# Designing a minibinder against Legionella hemin binding protein

Target, hemin binding protein from Legionella: MTAKIISAALLFSLSQISFSAPEKPNNCPTVAALQGVGINFMHKDGDIWYGSVASVNFDTNETWSLVIGEFKAKHEKDAQAKANEALSSLTLTQGPLPFNMNGKDSWVCLYKDQSGHLASAVTPSMDVASLAKQIRF

Starting minibinder: NEEEEEKKKKIRKMAIKLAKQLLKNIRKERGESDDDEELSADDYELFLDLVFIISIILLVFFN

All structures and binding effects here are model predictions, so experiments might tell a different story.

## Step 1

Q: Binder K8 in helix 1 forms a salt bridge with target D45. In helix 2, I53 packs on target V67, L118, A119 and S120, and I56 on Y50, V67 and G69. How does K8G/I53N/I56T compare with the parent, the best design so far?

A: It ranks far worse, and no reliable binding pose emerges. Removing a salt bridge while putting polar groups against a largely nonpolar strand surface probably undermines docking.

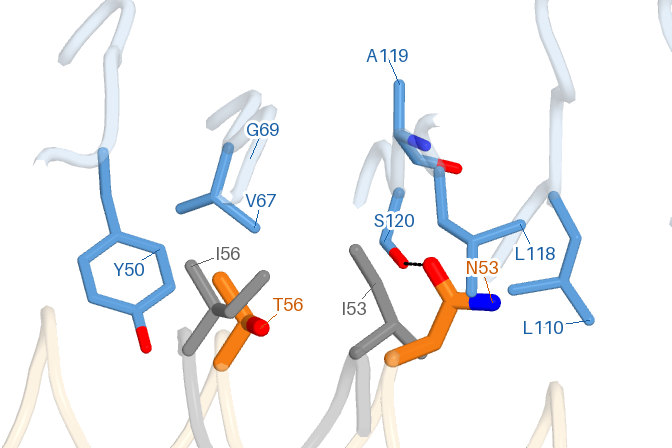
I53N and I56T near target Y50, V67 and L118, with old side chains gray, new ones orange and target residues blue. Only one of the repeated predictions is pictured each time, with dashes for its possible hydrogen bonds; only those that persist from model to model count as bonds in the text.

## Step 2

Q: Besides K8's salt bridge, binder L58 grazes target M101, and F62 rests on M101, M126, L131, I135 and F137. What does K8V/L58R/F62L do?

A: Predicted affinity is lower. V8 has no lasting contact, R58 brushes target I135 and F137, and L62 keeps only I135. The lost bridge or a charge beside nonpolar residues could be responsible.

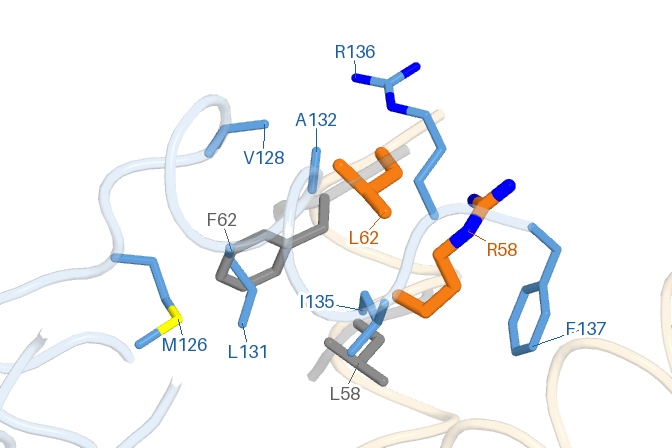
F62L and L58R near target L131, I135 and F137.

## Step 3

Q: Binder E5 makes no lasting target contact, while D49 pairs with target K112 and touches L118. What follows from E5A/D49E?

A: The ranking is about the same, and the parent stays. A5 remains off the interface and E49 keeps both contacts, suggesting that either acid can reach the lysine.

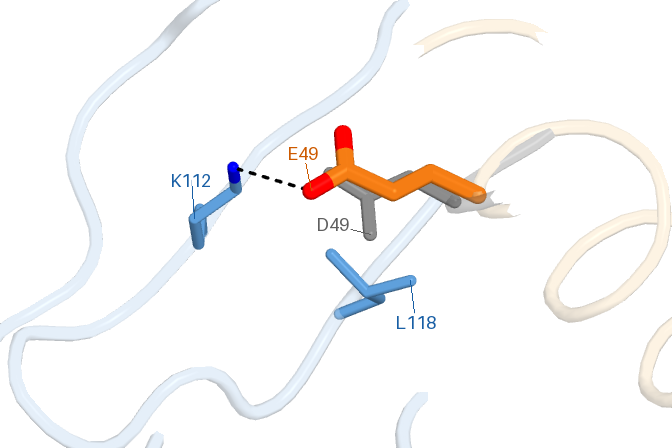
D49E beside target K112 and L118.

## Step 4

Q: In helix 2, binder L59 lies against target Y50, and V60 against H43, Y50 and V67. How does L59F/V60I fare?

A: It ranks better and becomes the parent. F59 spans target K44, D45 and Y50, while I60 meets H43, S52 and V67. The larger nonpolar side chains probably cover these strands more fully, although binder I56 loses touch with target G69.

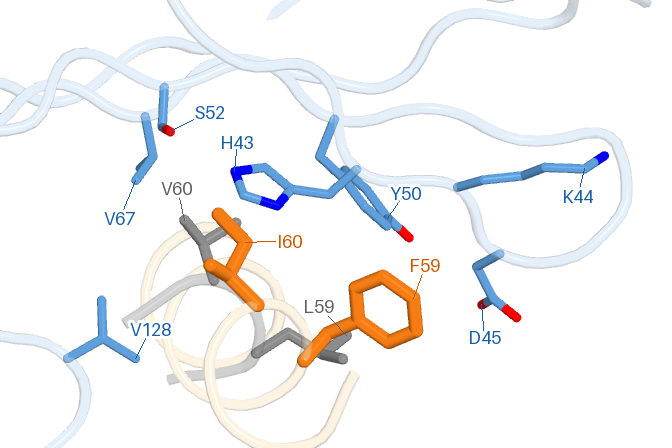
V60I and L59F near target H43, K44, D45, Y50 and S52.

## Step 5

Q: Binder D49 bridges to target K112, and I53 sits on V67 and L118 through S120. What happens with D49P/I53M?

A: The variant ranks far worse and cannot be placed on the target with confidence. Proline removes the charge and lacks the backbone NH that a helix needs, so it may distort helix 2. Methionine's share is unclear.

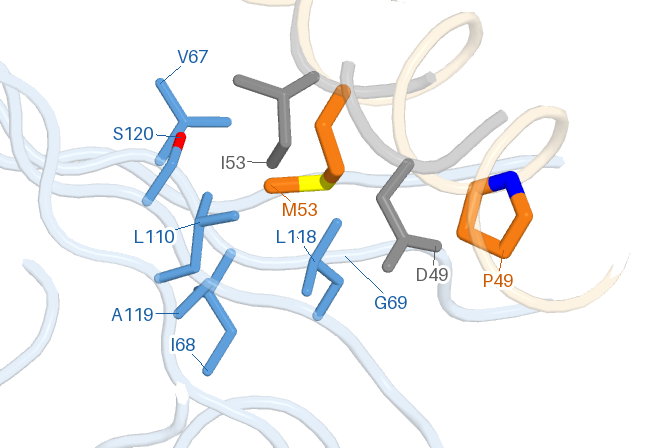
I53M and D49P near target V67, L110 and L118.

## Step 6

Q: Binder I26 in helix 1 touches target L97 and P98, F59 covers K44, D45 and Y50, and F61 grazes V128. Where does I26V/F59M/F61M rank?

A: Predicted affinity is much lower. V26 keeps only target L97 and M59 only D45, while M61 finds M101 and M126. Losing the ring against Y50 is a plausible cause, though the other edits may contribute.

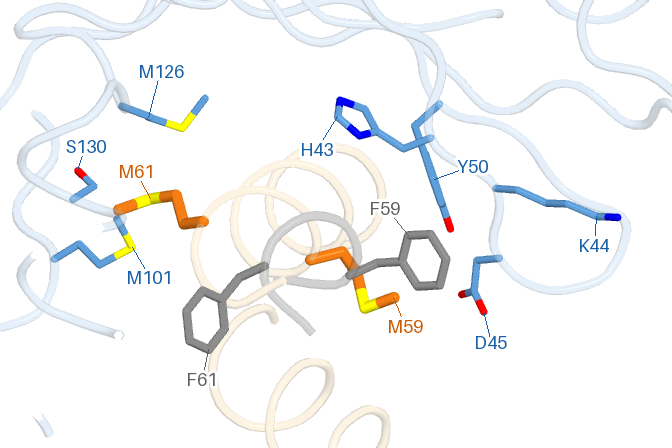
F61M and F59M near target D45, Y50, M101 and M126.

## Step 7

Q: Along helix 2, binder L46 contacts target Q94, L58 contacts I135, and F61 lightly touches V128. What is the effect of L46P/L58S/F61H?

A: It ranks far worse, with no dependable pose. A proline within the helix, combined with more polar residues facing the target's nonpolar C-terminal region, probably harms both shape and packing.

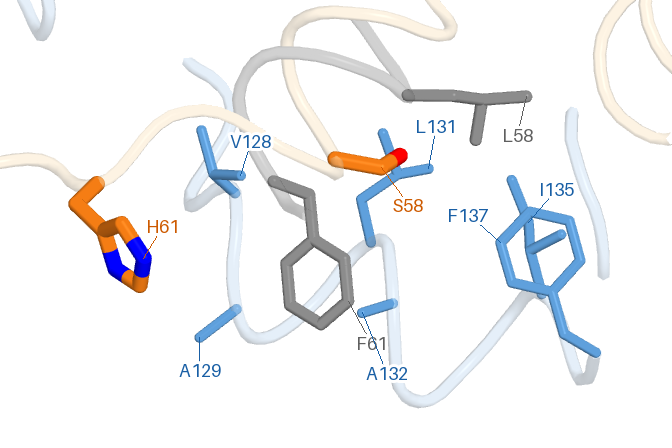
F61H and L58S, laid onto the parent's pose, near target V128, L131 and I135.

## Step 8

Q: Binder E45 forms a salt bridge with target K112, F52 packs on G69, E70 and L118, and F59 on K44, D45 and Y50. How does E45Q/F52N/F59D compare?

A: Predicted affinity is far lower. Q45 loses the bridge, N52 only skims target E70, and D59 sits close to the likewise negative target D45. Repulsion and lost aromatic packing likely outweigh some new helix 1 contacts.

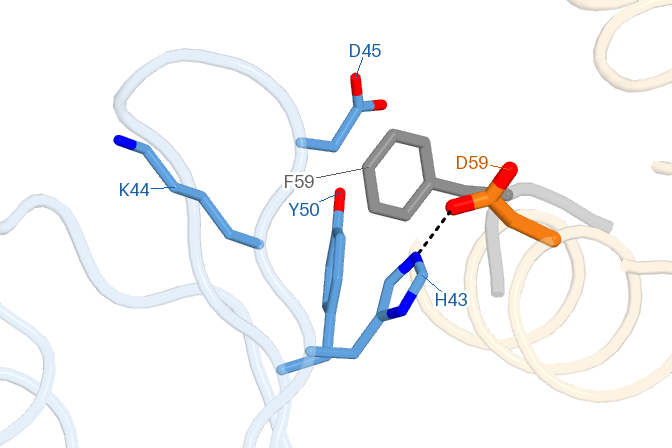
F59D beside target K44, D45 and Y50.

## Step 9

Q: Binder M14 in helix 1 rests on target I135 and F137, and F59 still covers K44, D45 and Y50. What does M14P/F59L bring?

A: This pair ranks worse. P14 hardly reaches target F137, and L59 retains only Y50. That fits a preference for phenylalanine at 59, but proline may also disrupt helix 1.

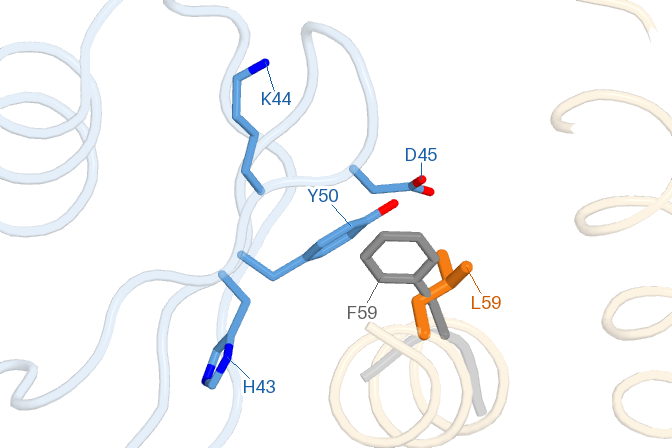
F59L beside target K44, D45 and Y50.

## Step 10

Q: In helix 1, binder L18 touches target M101, and I26 touches L97 and P98. How does L18I/I26Q perform?

A: Predicted affinity is lower. I18 contacts both target F99 and M101, while Q26 merely brushes Q94, L97 and P98. Looser packing at 26 may matter, as may isoleucine's weaker helix preference at 18.

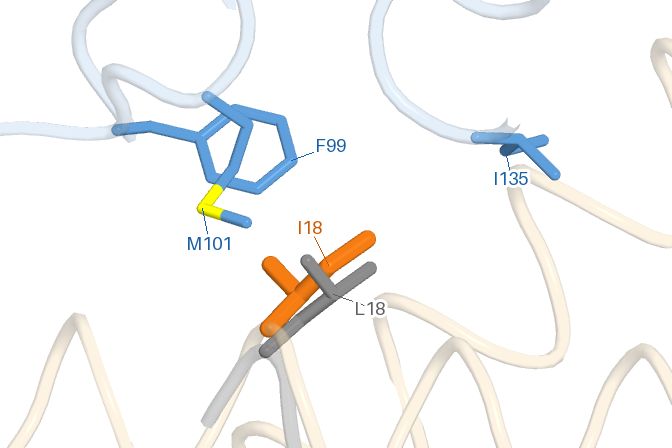
L18I near target F99, M101 and I135.

## Step 11

Q: Binder M14 contacts target I135 and F137, I53 covers V67 and L118 through S120, and F62 has no lasting contact in this parent. What comes of M14A/I53Q/F62Y?

A: It ranks far worse. A14 leaves the interface and Y62 grazes target L131. Q53 keeps L118 and hydrogen bonds to the A119 backbone, but gives up V67 and S120. The salt bridge from binder E45 also disappears. The new hydrogen bond probably cannot repay these losses.

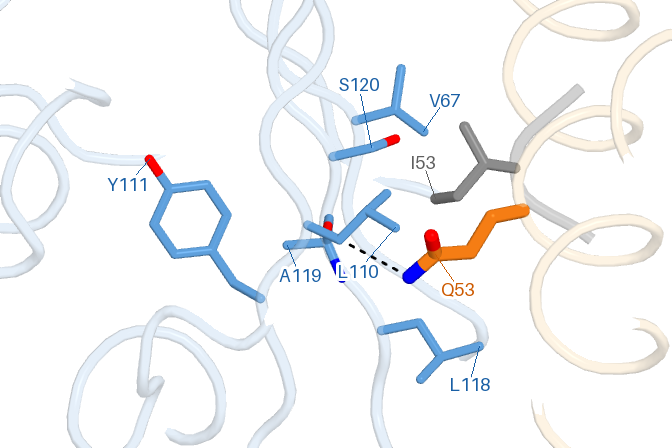
I53Q near target V67, L118, A119 and S120.

## Step 12

Q: In helix 2, binder L50 only grazes target L110, and F62 holds no lasting contact. What is the result of L50F/F62L?

A: Predicted affinity is higher, making this the new parent. F50 reaches target F99, L62 settles on A132 and F137, and binder I54 gains target M101. Both new side chains seem to find nonpolar partners. F62L also appeared in step 2's lower-ranked variant, so its value may depend on the edits around it.

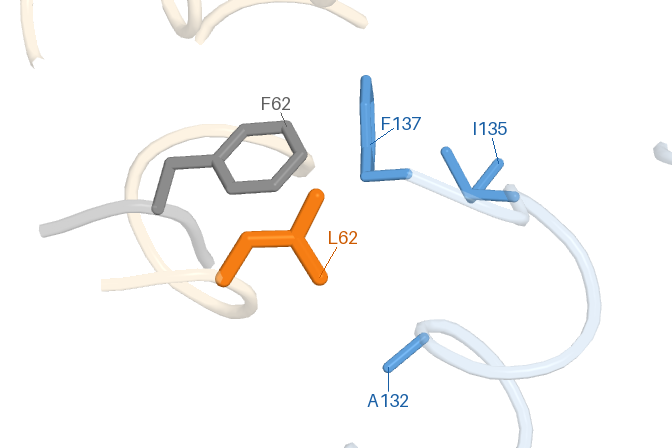
F62L near target A132, I135 and F137.

## Step 13

Q: Binder I11 in helix 1 brushes target F137, D49 pairs with K112, and I53 packs on V67, L118 and S120. How does I11S/D49Y/I53L fare?

A: The design ranks far worse and has no trustworthy pose. Tyrosine cannot keep the salt bridge, and leucine branches differently from isoleucine, so either might spoil the fit. The serine's role cannot be separated.

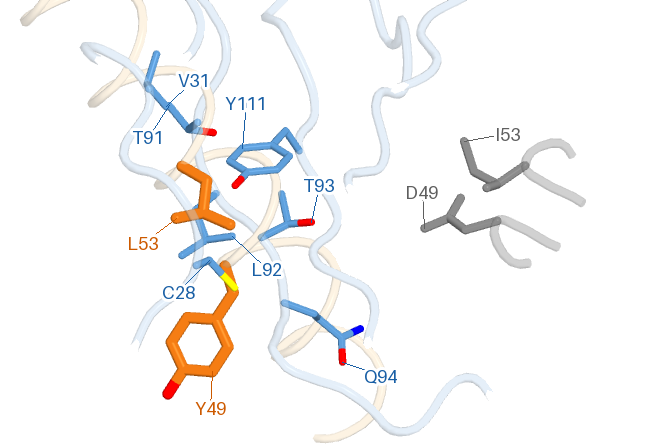
I53L and D49Y, laid onto the parent's pose, with target T91, L92, Q94 and Y111.

## Step 14

Q: Binder I26 touches target P98, and I57 in helix 2 touches V67, F99 and M126. What does I26L/I57V do?

A: It ranks worse. L26 still meets target P98, while V57 keeps V67 and M126 but loses F99. The shorter side chain may leave a gap, though I26L could share the cost.

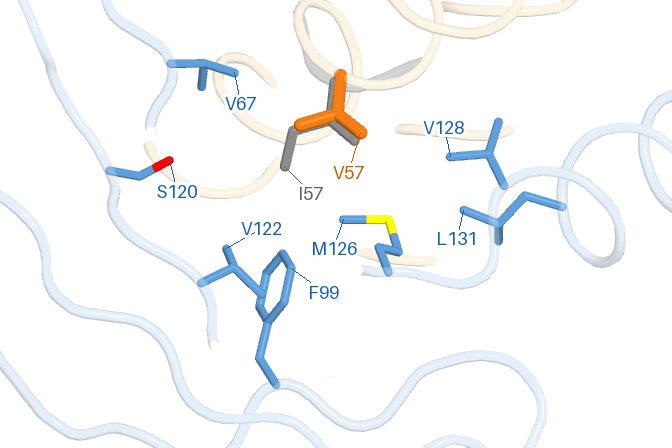
I57V near target V67, F99 and M126.

## Step 15

Q: Binder I54 lies on target F99 and M101, I57 on V67, F99 and M126, and I60 on H43 and V67. What follows from I54P/I57L/I60V?

A: Predicted affinity is much lower, and the docked arrangement is uncertain. Proline probably bends helix 2 amid its contacts, while the other edits reshape the next turns of the same face.

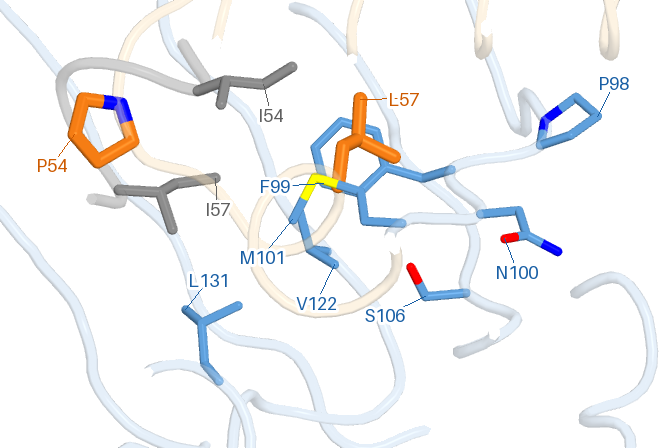
I57L and I54P, laid onto the parent's pose, near target F99, M101 and V122.

## Step 16

Q: In helix 1, binder M14 contacts target I135, I26 contacts P98, and E29 grazes P98. Where does M14E/I26A/E29Q rank?

A: It ranks better and takes over as the parent. E14 has no lasting contact, A26 and Q29 pack on target L97, and Q29 hydrogen bonds to the P96 backbone. Binder L18 and Q21 gain target F99, and Q21 bonds to the N100 backbone, though binder L22, L46 and F50 lose some packing. The small alanine may let helix 1 settle more favorably, but no edit is tested alone.

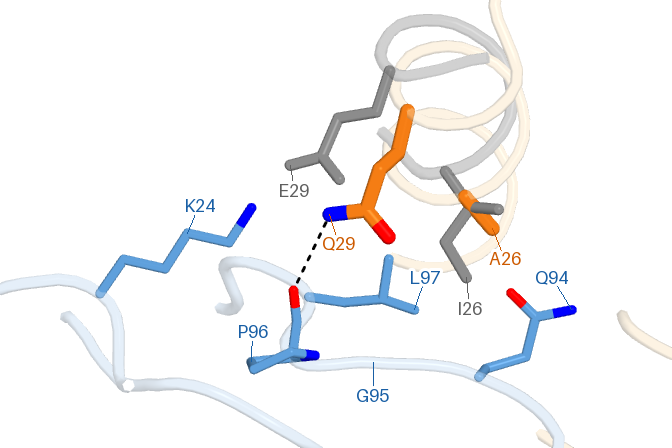
E29Q and I26A near target Q94, P96 and L97, with the old binder laid onto the new pose.

## Step 17

Q: Binder K7 in helix 1 has no lasting contact, while D49 pairs with target K112 and packs on L118. What happens with K7R/D49E?

A: Predicted affinity is essentially unchanged, so the parent stays. R7 remains off the interface and E49 preserves the bridge and packing, with small shifts elsewhere. As in step 3, charge seems to matter more than length at 49.

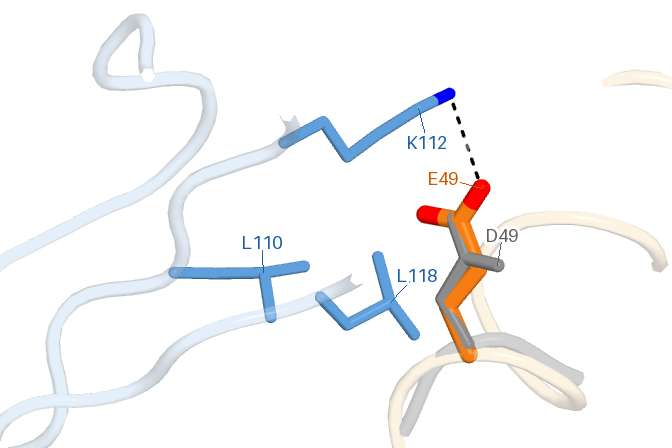
D49E near target L110, K112 and L118.

## What this target wants from a binder

The best design, from step 16, carries L59F/V60I, L50F/F62L and M14E/I26A/E29Q. It ranks far better than the start, with a confidently predicted interface.

Final sequence: NEEEEEKKKKIRKEAIKLAKQLLKNARKQRGESDDDEELSADDYELFLDFVFIISIILFIFLN

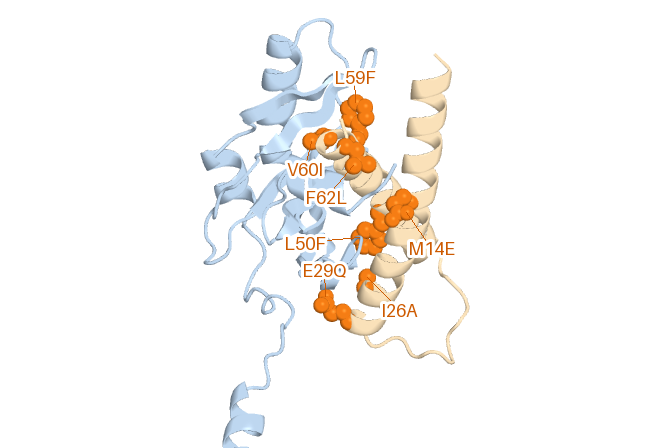
The final complex, with the target pale blue, the binder pale orange and side chains that differ from the start as orange spheres.

The predictions favor a broad nonpolar face on helix 2. Binder I53, I56, I57 and I60 surround target V67, with F52 on G69, E70 and L118 and I54 on F99. Every variant replacing I53 ranks far worse, though always with other edits present. Phenylalanine is favored at binder 59, against target K44, D45 and Y50, and appears to suit binder 50, finally against target L97 and L110. Binder F61 and L62 cover nonpolar target residues from M126 to F137.

On helix 1, the favored design places L18 and L22 on target F99 and a small A26 on L97. The amides of binder Q21, N25 and Q29 lie along the target, and these residues hydrogen bond to its backbone at N100, P98 and P96. At the edges, binder K8 pairs with target D45, and binder E45 and D49 with target K112. Either acid appears to serve at 49.

The predictions disfavor proline within either helix, polar residues on helix 2's packing face, loss of the salt bridges, and a negative charge beside target D45. Since the edits come in groups, these patterns are firmer than the credit given to any single substitution.